Binding of a designed minibinder to EIIAB-Man

Target, EIIAB-Man from Selenomonadaceae (possibly a single domain of it): MLGIIVGTHGHLAEELVKTCAMICGEPENLKTVTLVPGEGPDDLIVKYNKAIEEMDTTNGVIILNDLFGGSPYNAACRIAINDEKCGVVTGVSLPMLIEVINYRLYSGDEADVQTAMEKAIEANGSGTQKFHKSQVEESEDKEGDDL

Starting binder, 65 residues: SRHFRRPTRGEYERAVRLLRRLGDPAMRERALELLERAYRGGYLYFFQRLVAHAAELVERAERAQ

In silico complex, binder last:
Amino acid sequence: MLGIIVGTHGHLAEELVKTCAMICGEPENLKTVTLVPGEGPDDLIVKYNKAIEEMDTTNGVIILNDLFGGSPYNAACRIAINDEKCGVVTGVSLPMLIEVINYRLYSGDEADVQTAMEKAIEANGSGTQKFHKSQVEESEDKEGDDL
Amino acid sequence: SRHFRRPTRGEYERAVRLLRRLGDPAMRERALELLERAYRGGYLYFFQRLVAHAAELVERAERAQ
């Protein structure tokens, strides 16, 4: 199975997973790692290694971080550099987390960490939409002209 | 709607028929459970991703026949 770790500054990881559970139900084989005040990268490496030990990593592990260049990211990269089945993606969001969970469901034993990373990045793009009042006014004007 | 919407009943019924074509019984059961959750919760993005993954997998399996 592909393992999923959400690693963030503060409690963001826990809140993202709680919110994900509201939408997708309780995700299996998923752990959170949090940076609390007073901790550094070495403390996070211990937390990541413990999470990895407690999960099914047969298909590897993807680590989803909040901020590129932050301590949770830097610690995750120090793990990933030594494990070809470990991948790291930053900018974690609900669309990203949902996509990785879905990819894992449909891939089963064929799940692959590098493919999961590609899906995660794509979901941030496709899962981000914009809306402004002008889109409605412009669309309505064009439809009215055609009638 | 063009800007705000939920999955429609027709979309849900079509998605159920698609997911029933998944070959793995455990995957099929779980995907159907998640689809119902997405539909009842009005989670359009999650619903669309469940369907897209299933469509891709069903198409791949049918091409291999």
């Amino acid at each position: 199975m592909l393992g999923i770790i959400v690693g963030t500054h503060g409690h963001l990881a826990e809140e993202l997973v709680k919110t994900c559970a509201m939408i997708c139900g309780e995700p299996e084989n998923l752990k959170t790692v949090t940076l609390v005040p007073g901790e550094g990268p070495d403390d996070l490496i211990v937390k990541y290694n413990k999470a990895i030990e407690e999960m099914d990593t047969t298909n590897g592990v993807i680590i989803l971080n909040d901020l590129f260049g932050g301590s949770p990211y830097n610690a995750a990269c120090r793990i990933a550099i030594n494990d070809e089945k470990c991948g790291v993606v930053t900018g974690v969001s609900l669309p990203m987390l949902i996509e990785v969970i879905n990819y894992r469901l449909y891939s089963g034993d064929e799940a692959d960490v590098q493919t999961a990373m590609e899906k995660a990045i794509e979901a941030n793009g496709s899962g981000t939409q914009k809306f402004h009042k002008s889109q409605v006014e412009e669309s309505e004007d064009k439809e009215g002209d055609d009638l | 709607s063009r800007h705000f919407r939920r999955p429609t009943r027709g979309e849900y019924e079509r998605a159920v028929r698609l997911l029933r074509r998944l070959g793995d019984p455990a995957m099929r059961e779980r995907a159907l459970e998640l689809l119902e959750r997405a539909y009842r919760g009005g989670y359009l993005y999650f619903f669309q991703r469940l369907v897209a993954h299933a469509a891709e997998l069903v198409e791949r399996a049918e091409r291999a026949q």

The site on the target was mostly helical. It included a nonpolar patch around Ile23, Cys24 and Ile98, a surface lined by Pro95, Ala123, Ser126 and Gly127, and a helix face bearing Glu99, Asn102, Tyr103, Leu105 and Tyr106. The starting binder engaged it mainly through helices 2 and 3, surrounding target Tyr106, while its N-terminal loop reached target Phe131 and Gln135.

Every structure and binding outcome here was computed, not measured. Each variant was made from the best binder so far, called the parent sequence, and substitutions were carried forward only where stated.

1. In the R2Q and A31L variant, predicted recognition of the target was poorer than in the parent sequence. Binder Arg2 had made no stable contact, whereas Ala31 in helix 2 had rested against target Tyr106. The variant could not be placed reliably on the target. Leucine may have crowded the tyrosine, but neither substitution was tested alone.

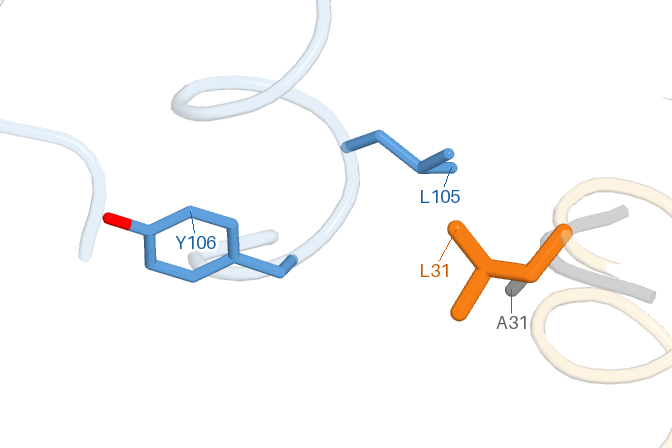
A31L is shown near target Leu105 and Tyr106, with the old side chain gray, the new one orange and target residues blue. These views use one predicted model apiece and draw its polar contacts as dashes; some don't hold up in repeat predictions, and the text doesn't count them.

2. Y43V against the parent sequence gave the predicted advantage to the parent. Binder Tyr43, in the loop before helix 3, had lain against target Ile23, and with valine no dependable binding arrangement emerged. The short, branched side chain probably could not cover the surface that the ring had reached.

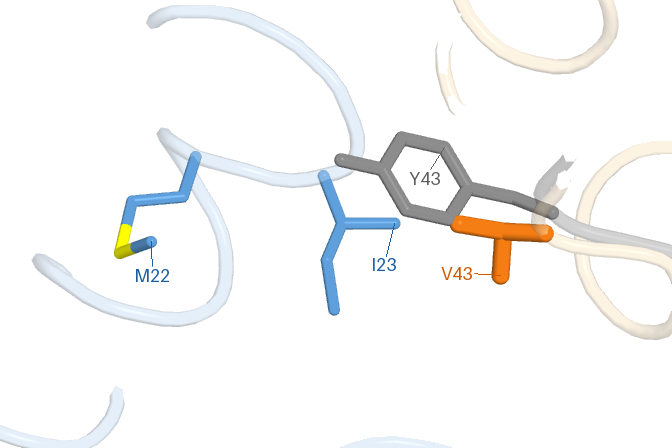
Y43V is shown beside target Met22 and Ile23.

3. Where A31V and Y45E were made, modelled affinity slipped. Binder Ala31 had contacted target Tyr106, and Tyr45 in helix 3 had covered target Pro95 and Gly127. The variant's placement was uncertain. Either a charge on that largely nonpolar surface or extra bulk beside target Tyr106 could have been responsible.

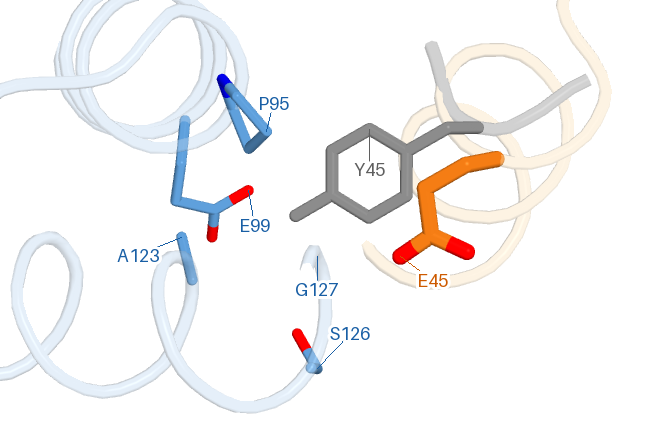
Y45E is shown with target Pro95, Ala123, Ser126 and Gly127.

4. Bearing F46I and R49K, the binder was predicted to bind with about unchanged strength. In helix 3, Phe46 had touched target Ile23, Cys24, Ile98 and Asn102, of which isoleucine retained only Ile98. Lysine preserved the salt bridge from binder position 49 to target Glu99. New contacts elsewhere, including a hydrogen bond from binder Tyr45 to target Ser126, may have offset the lost packing. The parent sequence was retained.

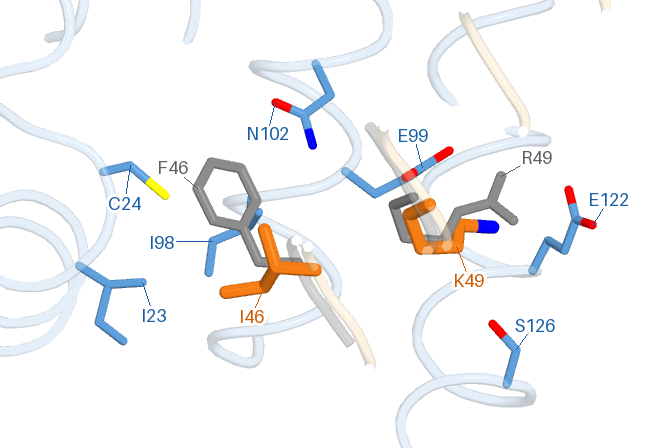
F46I and R49K are shown with target Ile23, Cys24, Ile98, Glu99 and Asn102.

5. In the Y45W variant, predicted recognition was greatly improved over the parent sequence. Tryptophan kept the contacts with target Pro95 and Gly127, extended to Ile98, Ala123 and Ser126, and hydrogen-bonded to both the backbone and side chain of that serine. The larger indole ring probably filled this surface more completely while still offering a polar group. Y45W was carried forward.

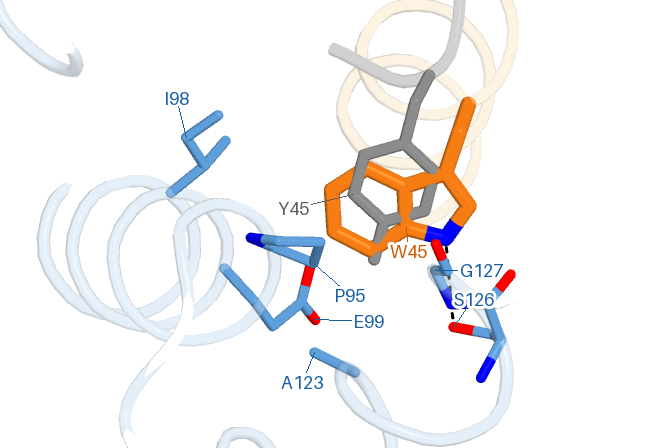
Y45W is shown among target Pro95, Ile98, Ala123, Ser126 and Gly127.

6. Between the E56Q and L57P variant and the parent sequence, computed binding favored the parent. Binder position 56 had no lasting target contact in either form, and proline removed the marginal contact of Leu57 with target Tyr106. Such small changes explained little. Proline lacks a backbone amide hydrogen and may have destabilized helix 3, although its effect was not isolated.

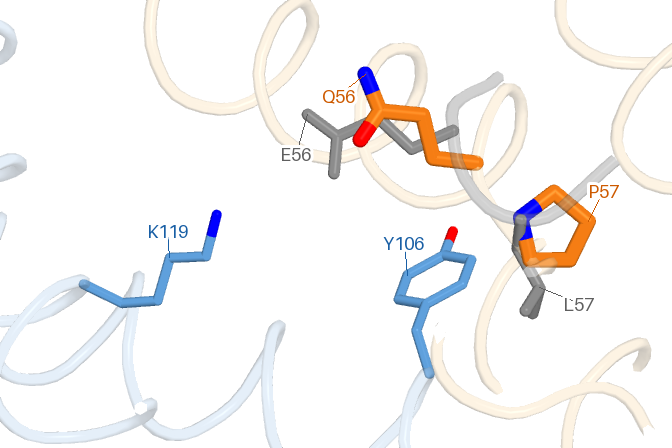
L57P and E56Q are shown with target Tyr106 and Lys119.

7. Where A54V was made, predicted affinity fell sharply. This helix 3 position still touched target Tyr106, but binder Leu22 lost its contact with that ring and binder Leu50 lost its backbone hydrogen bond to it. Binder Met27 also parted from target Leu105. Valine's added bulk apparently disturbed the close fit around the tyrosine.

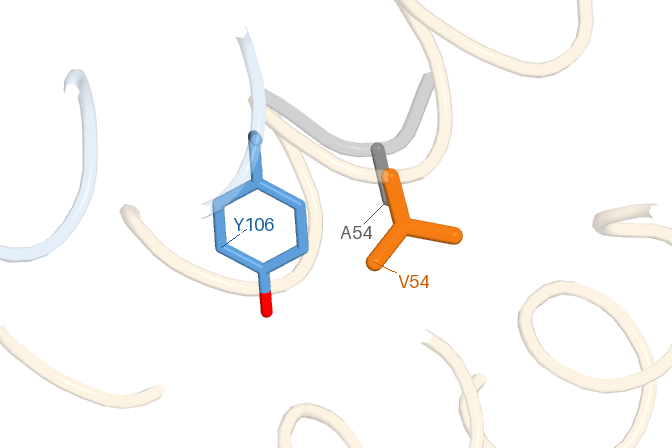
A54V is shown next to target Tyr106.

8. Bearing R30K and F46R, the binder was expected to bind far less strongly. Arg30 in helix 2 had hydrogen-bonded to the backbone of target Cys24 and leaned on Leu105, while binder Phe46 had covered target Ile23, Cys24 and Ile98. No trustworthy complex was obtained. Placing a charge in that nonpolar patch was a plausible cause, though lysine may have contributed.

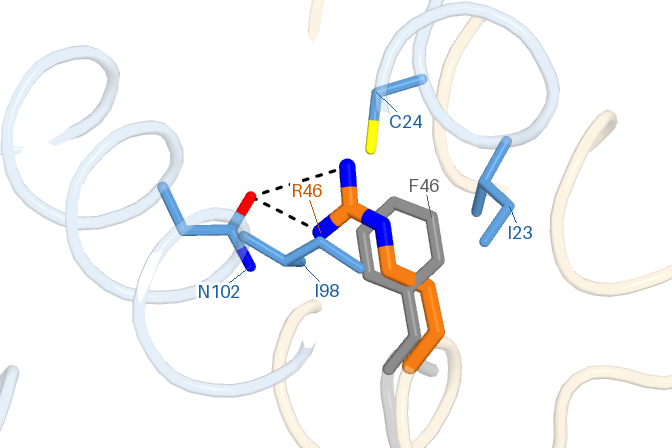
F46R is shown with target Ile23, Cys24, Ile98 and Asn102.

9. In the H3W variant, modelled recognition was roughly equal to that of the parent sequence. His3, in the binder's N-terminal loop, had contacted target Phe131 and Gln135, and tryptophan added target Val136 and Ser139. The extra contact brought no clear benefit, perhaps because this edge of the interface was flexible. The substitution was not kept.

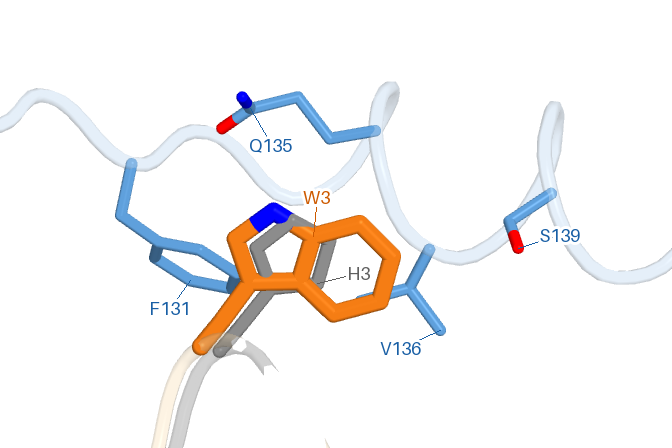
H3W is shown with target Phe131, Gln135, Val136 and Ser139.

10. L19Q with H53Y, set against the parent sequence, gave a large predicted advantage to the variant. Leu19 in helix 1 had only grazed target Tyr106, whereas glutamine lay against it and formed a hydrogen bond. In helix 3, Tyr53 kept histidine's hydrogen bond to target Glu99 and its contacts with Tyr103 and Tyr106, adding packing against Glu99 and Asn102. Binder Arg60 gained a salt bridge to target Glu110, although target Tyr106 lost its contact with binder Ala54 and its hydrogen bond to the Leu50 backbone. Both new side chains combined packing with hydrogen bonding, which probably suited this partly polar face. Neither could be credited alone, and both were carried forward.

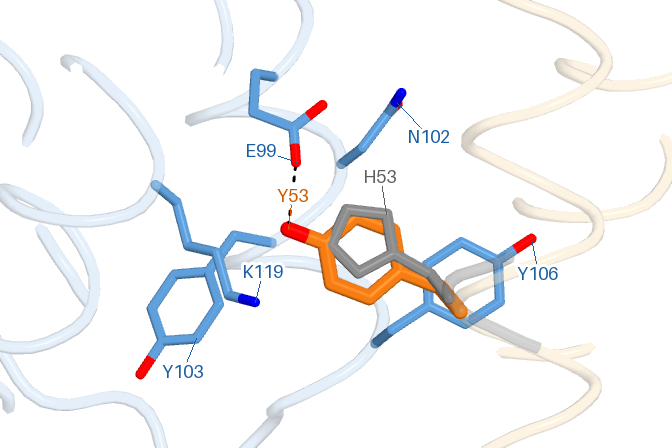
H53Y is shown with target Glu99, Asn102, Tyr103 and Tyr106.

11. Where F4N and L50Y were made, computed affinity dropped steeply. Asparagine gave up the contact of binder Phe4 with target Phe131, and binder position 50 in helix 3 switched from target Tyr106 to Asn102. Binder Trp45 lost target Ile98, and binder Phe46 lost target Cys24. The bulkier tyrosine may have displaced its neighbors, but the missing loop contact could also have mattered.

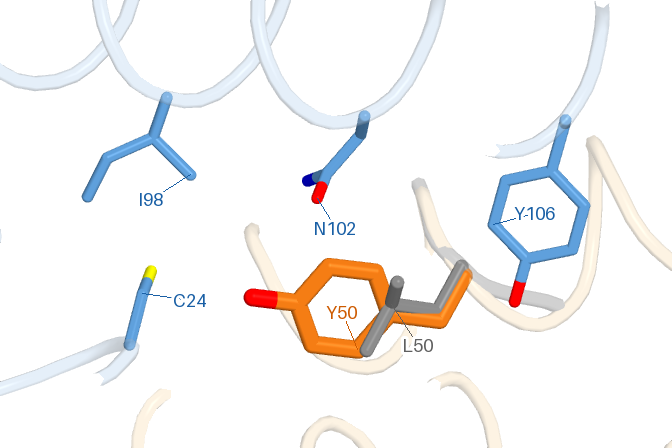
L50Y is shown with target Cys24, Ile98, Asn102 and Tyr106.

12. Bearing Y43E, the binder was predicted to bind much less strongly. Glutamate made only glancing contact with target Ile23, where tyrosine had been well seated. Together with Y43V, this suggested that the position needed a large, uncharged surface to cover the isoleucine.

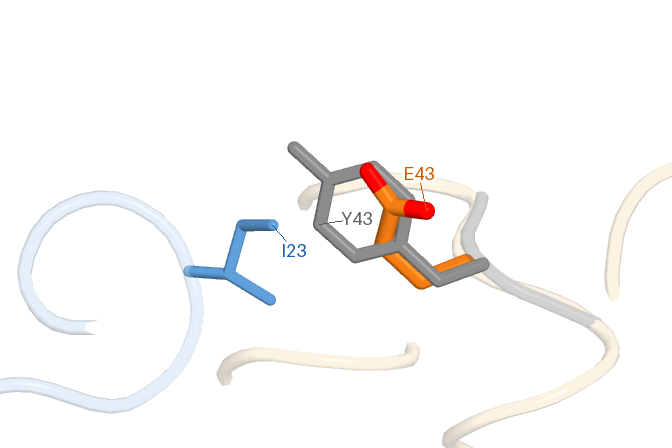
Y43E is shown beside target Ile23.

13. In the R30K and Y53R variant, predicted recognition was poorer than in the parent sequence. Binder Lys30 still touched target Leu105 but lacked the hydrogen bond to the Cys24 backbone. Binder Arg53 stayed against target Tyr103 and Tyr106, lost Glu99 and Asn102, and approached the positively charged Lys119. Lost hydrogen bonds and charge repulsion may both have contributed.

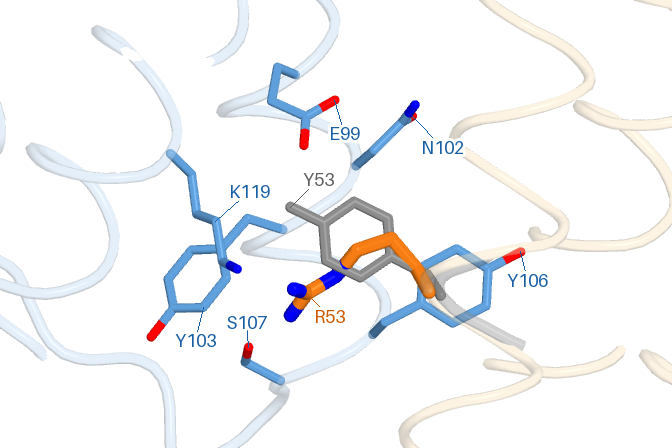
Y53R is shown with target Glu99, Asn102, Tyr103, Tyr106 and Lys119.

14. Comparing L34F plus R49G with the parent sequence, the modelled advantage went to the parent. Binder position 34 in helix 2 shifted from target Cys24 to Ile101 and Leu105, and binder Arg30 lost its hydrogen bond to target Cys24. Glycine eliminated the salt bridge to target Glu99 and may also have loosened helix 3. Either substitution could account for the decline.

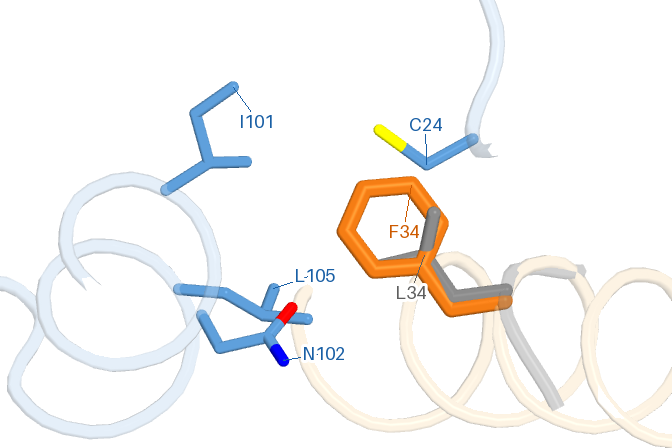
L34F is shown with target Cys24, Ile101, Asn102 and Leu105.

15. Where L50E was made, expected affinity fell a long way. Binder Leu50 had sat against target Tyr106 in the middle of the interface, and the variant had no well-defined position on the target. Burying a carboxylate without a compensating charge was probably too costly.

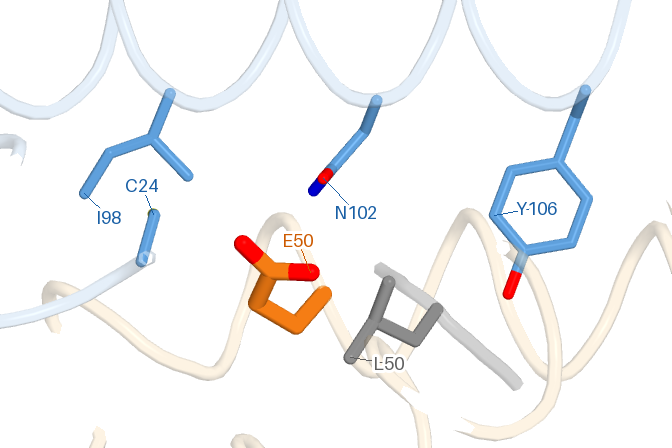
L50E, laid onto the parent's pose, is shown with target Cys24, Ile98, Asn102 and Tyr106.

16. Bearing L22D and R30D, the binder was computed to bind far more weakly. Loop position 22 lost its contact with target Tyr106. Binder Asp30 still touched target Leu105 but made no hydrogen bond to the Cys24 backbone. Aspartate offers neither leucine's nonpolar surface nor arginine's reach and hydrogen-bond donors, so both substitutions may have hurt.

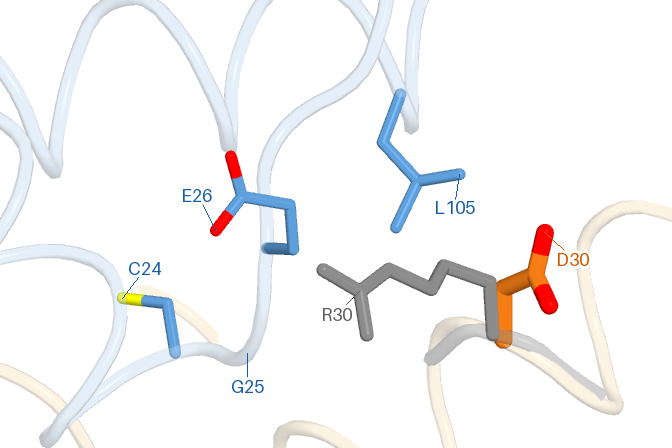
R30D is shown with target Cys24, Gly25, Glu26 and Leu105.

17. In the W45Y and Y53D variant, predicted recognition was far poorer than in the parent sequence. Binder Tyr45 reached only target Pro95 and Gly127, giving up the hydrogen bonds to Ser126. Binder Asp53 still touched target Tyr106 but replaced the hydrogen bond to Glu99 with a close approach of two negative charges. Reversing Y45W probably explained part of the loss, and repulsion may have added to it.

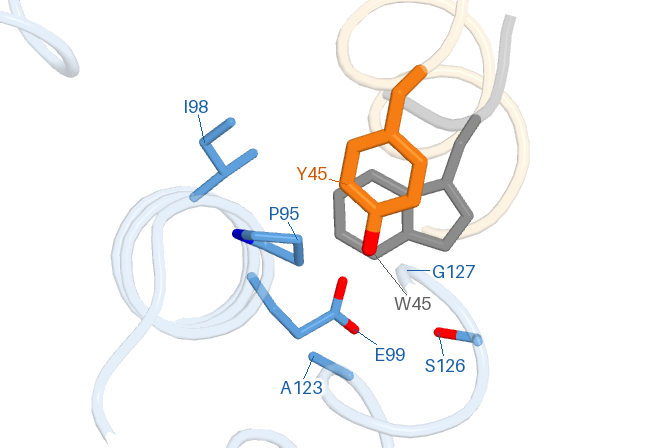
W45Y is shown among target Pro95, Ile98, Ala123, Ser126 and Gly127.

The best design carried L19Q, Y45W and H53Y, had a confidently modelled interface, and was predicted to bind far better than the starting binder.

Final sequence: SRHFRRPTRGEYERAVRLQRRLGDPAMRERALELLERAYRGGYLWFFQRLVAYAAELVERAERAQ

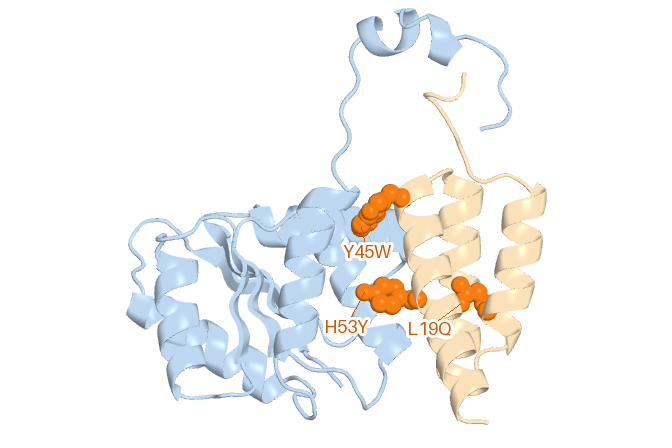
The final complex is shown with the target pale blue, the binder pale orange and the side chains that differ from the start as orange spheres.

The predictions favored an interface built on binder helix 3. The clearest preference was for tryptophan at position 45, spanning target Pro95 to Ser126 with both packing and hydrogen bonds. Binder Tyr53 and Gln19 were favored as a pair, hydrogen-bonding to target Glu99 and Tyr106 respectively. Around target Tyr106, the models preferred nonpolar leucine at binder position 50 and small alanine at 54, and over target Ile23 they preferred tyrosine at 43.

Evidence from paired substitutions was less direct. It pointed to nonpolar side chains at binder positions 4, 22 and 46, a small one at 31, arginine at 30 to reach the target Cys24 backbone, and a positive charge at 49 facing target Glu99. The predictions argued against charges on the nonpolar contacts, an acid beside target Glu99, extra bulk at the alanines flanking target Tyr106, and proline or glycine within helix 3.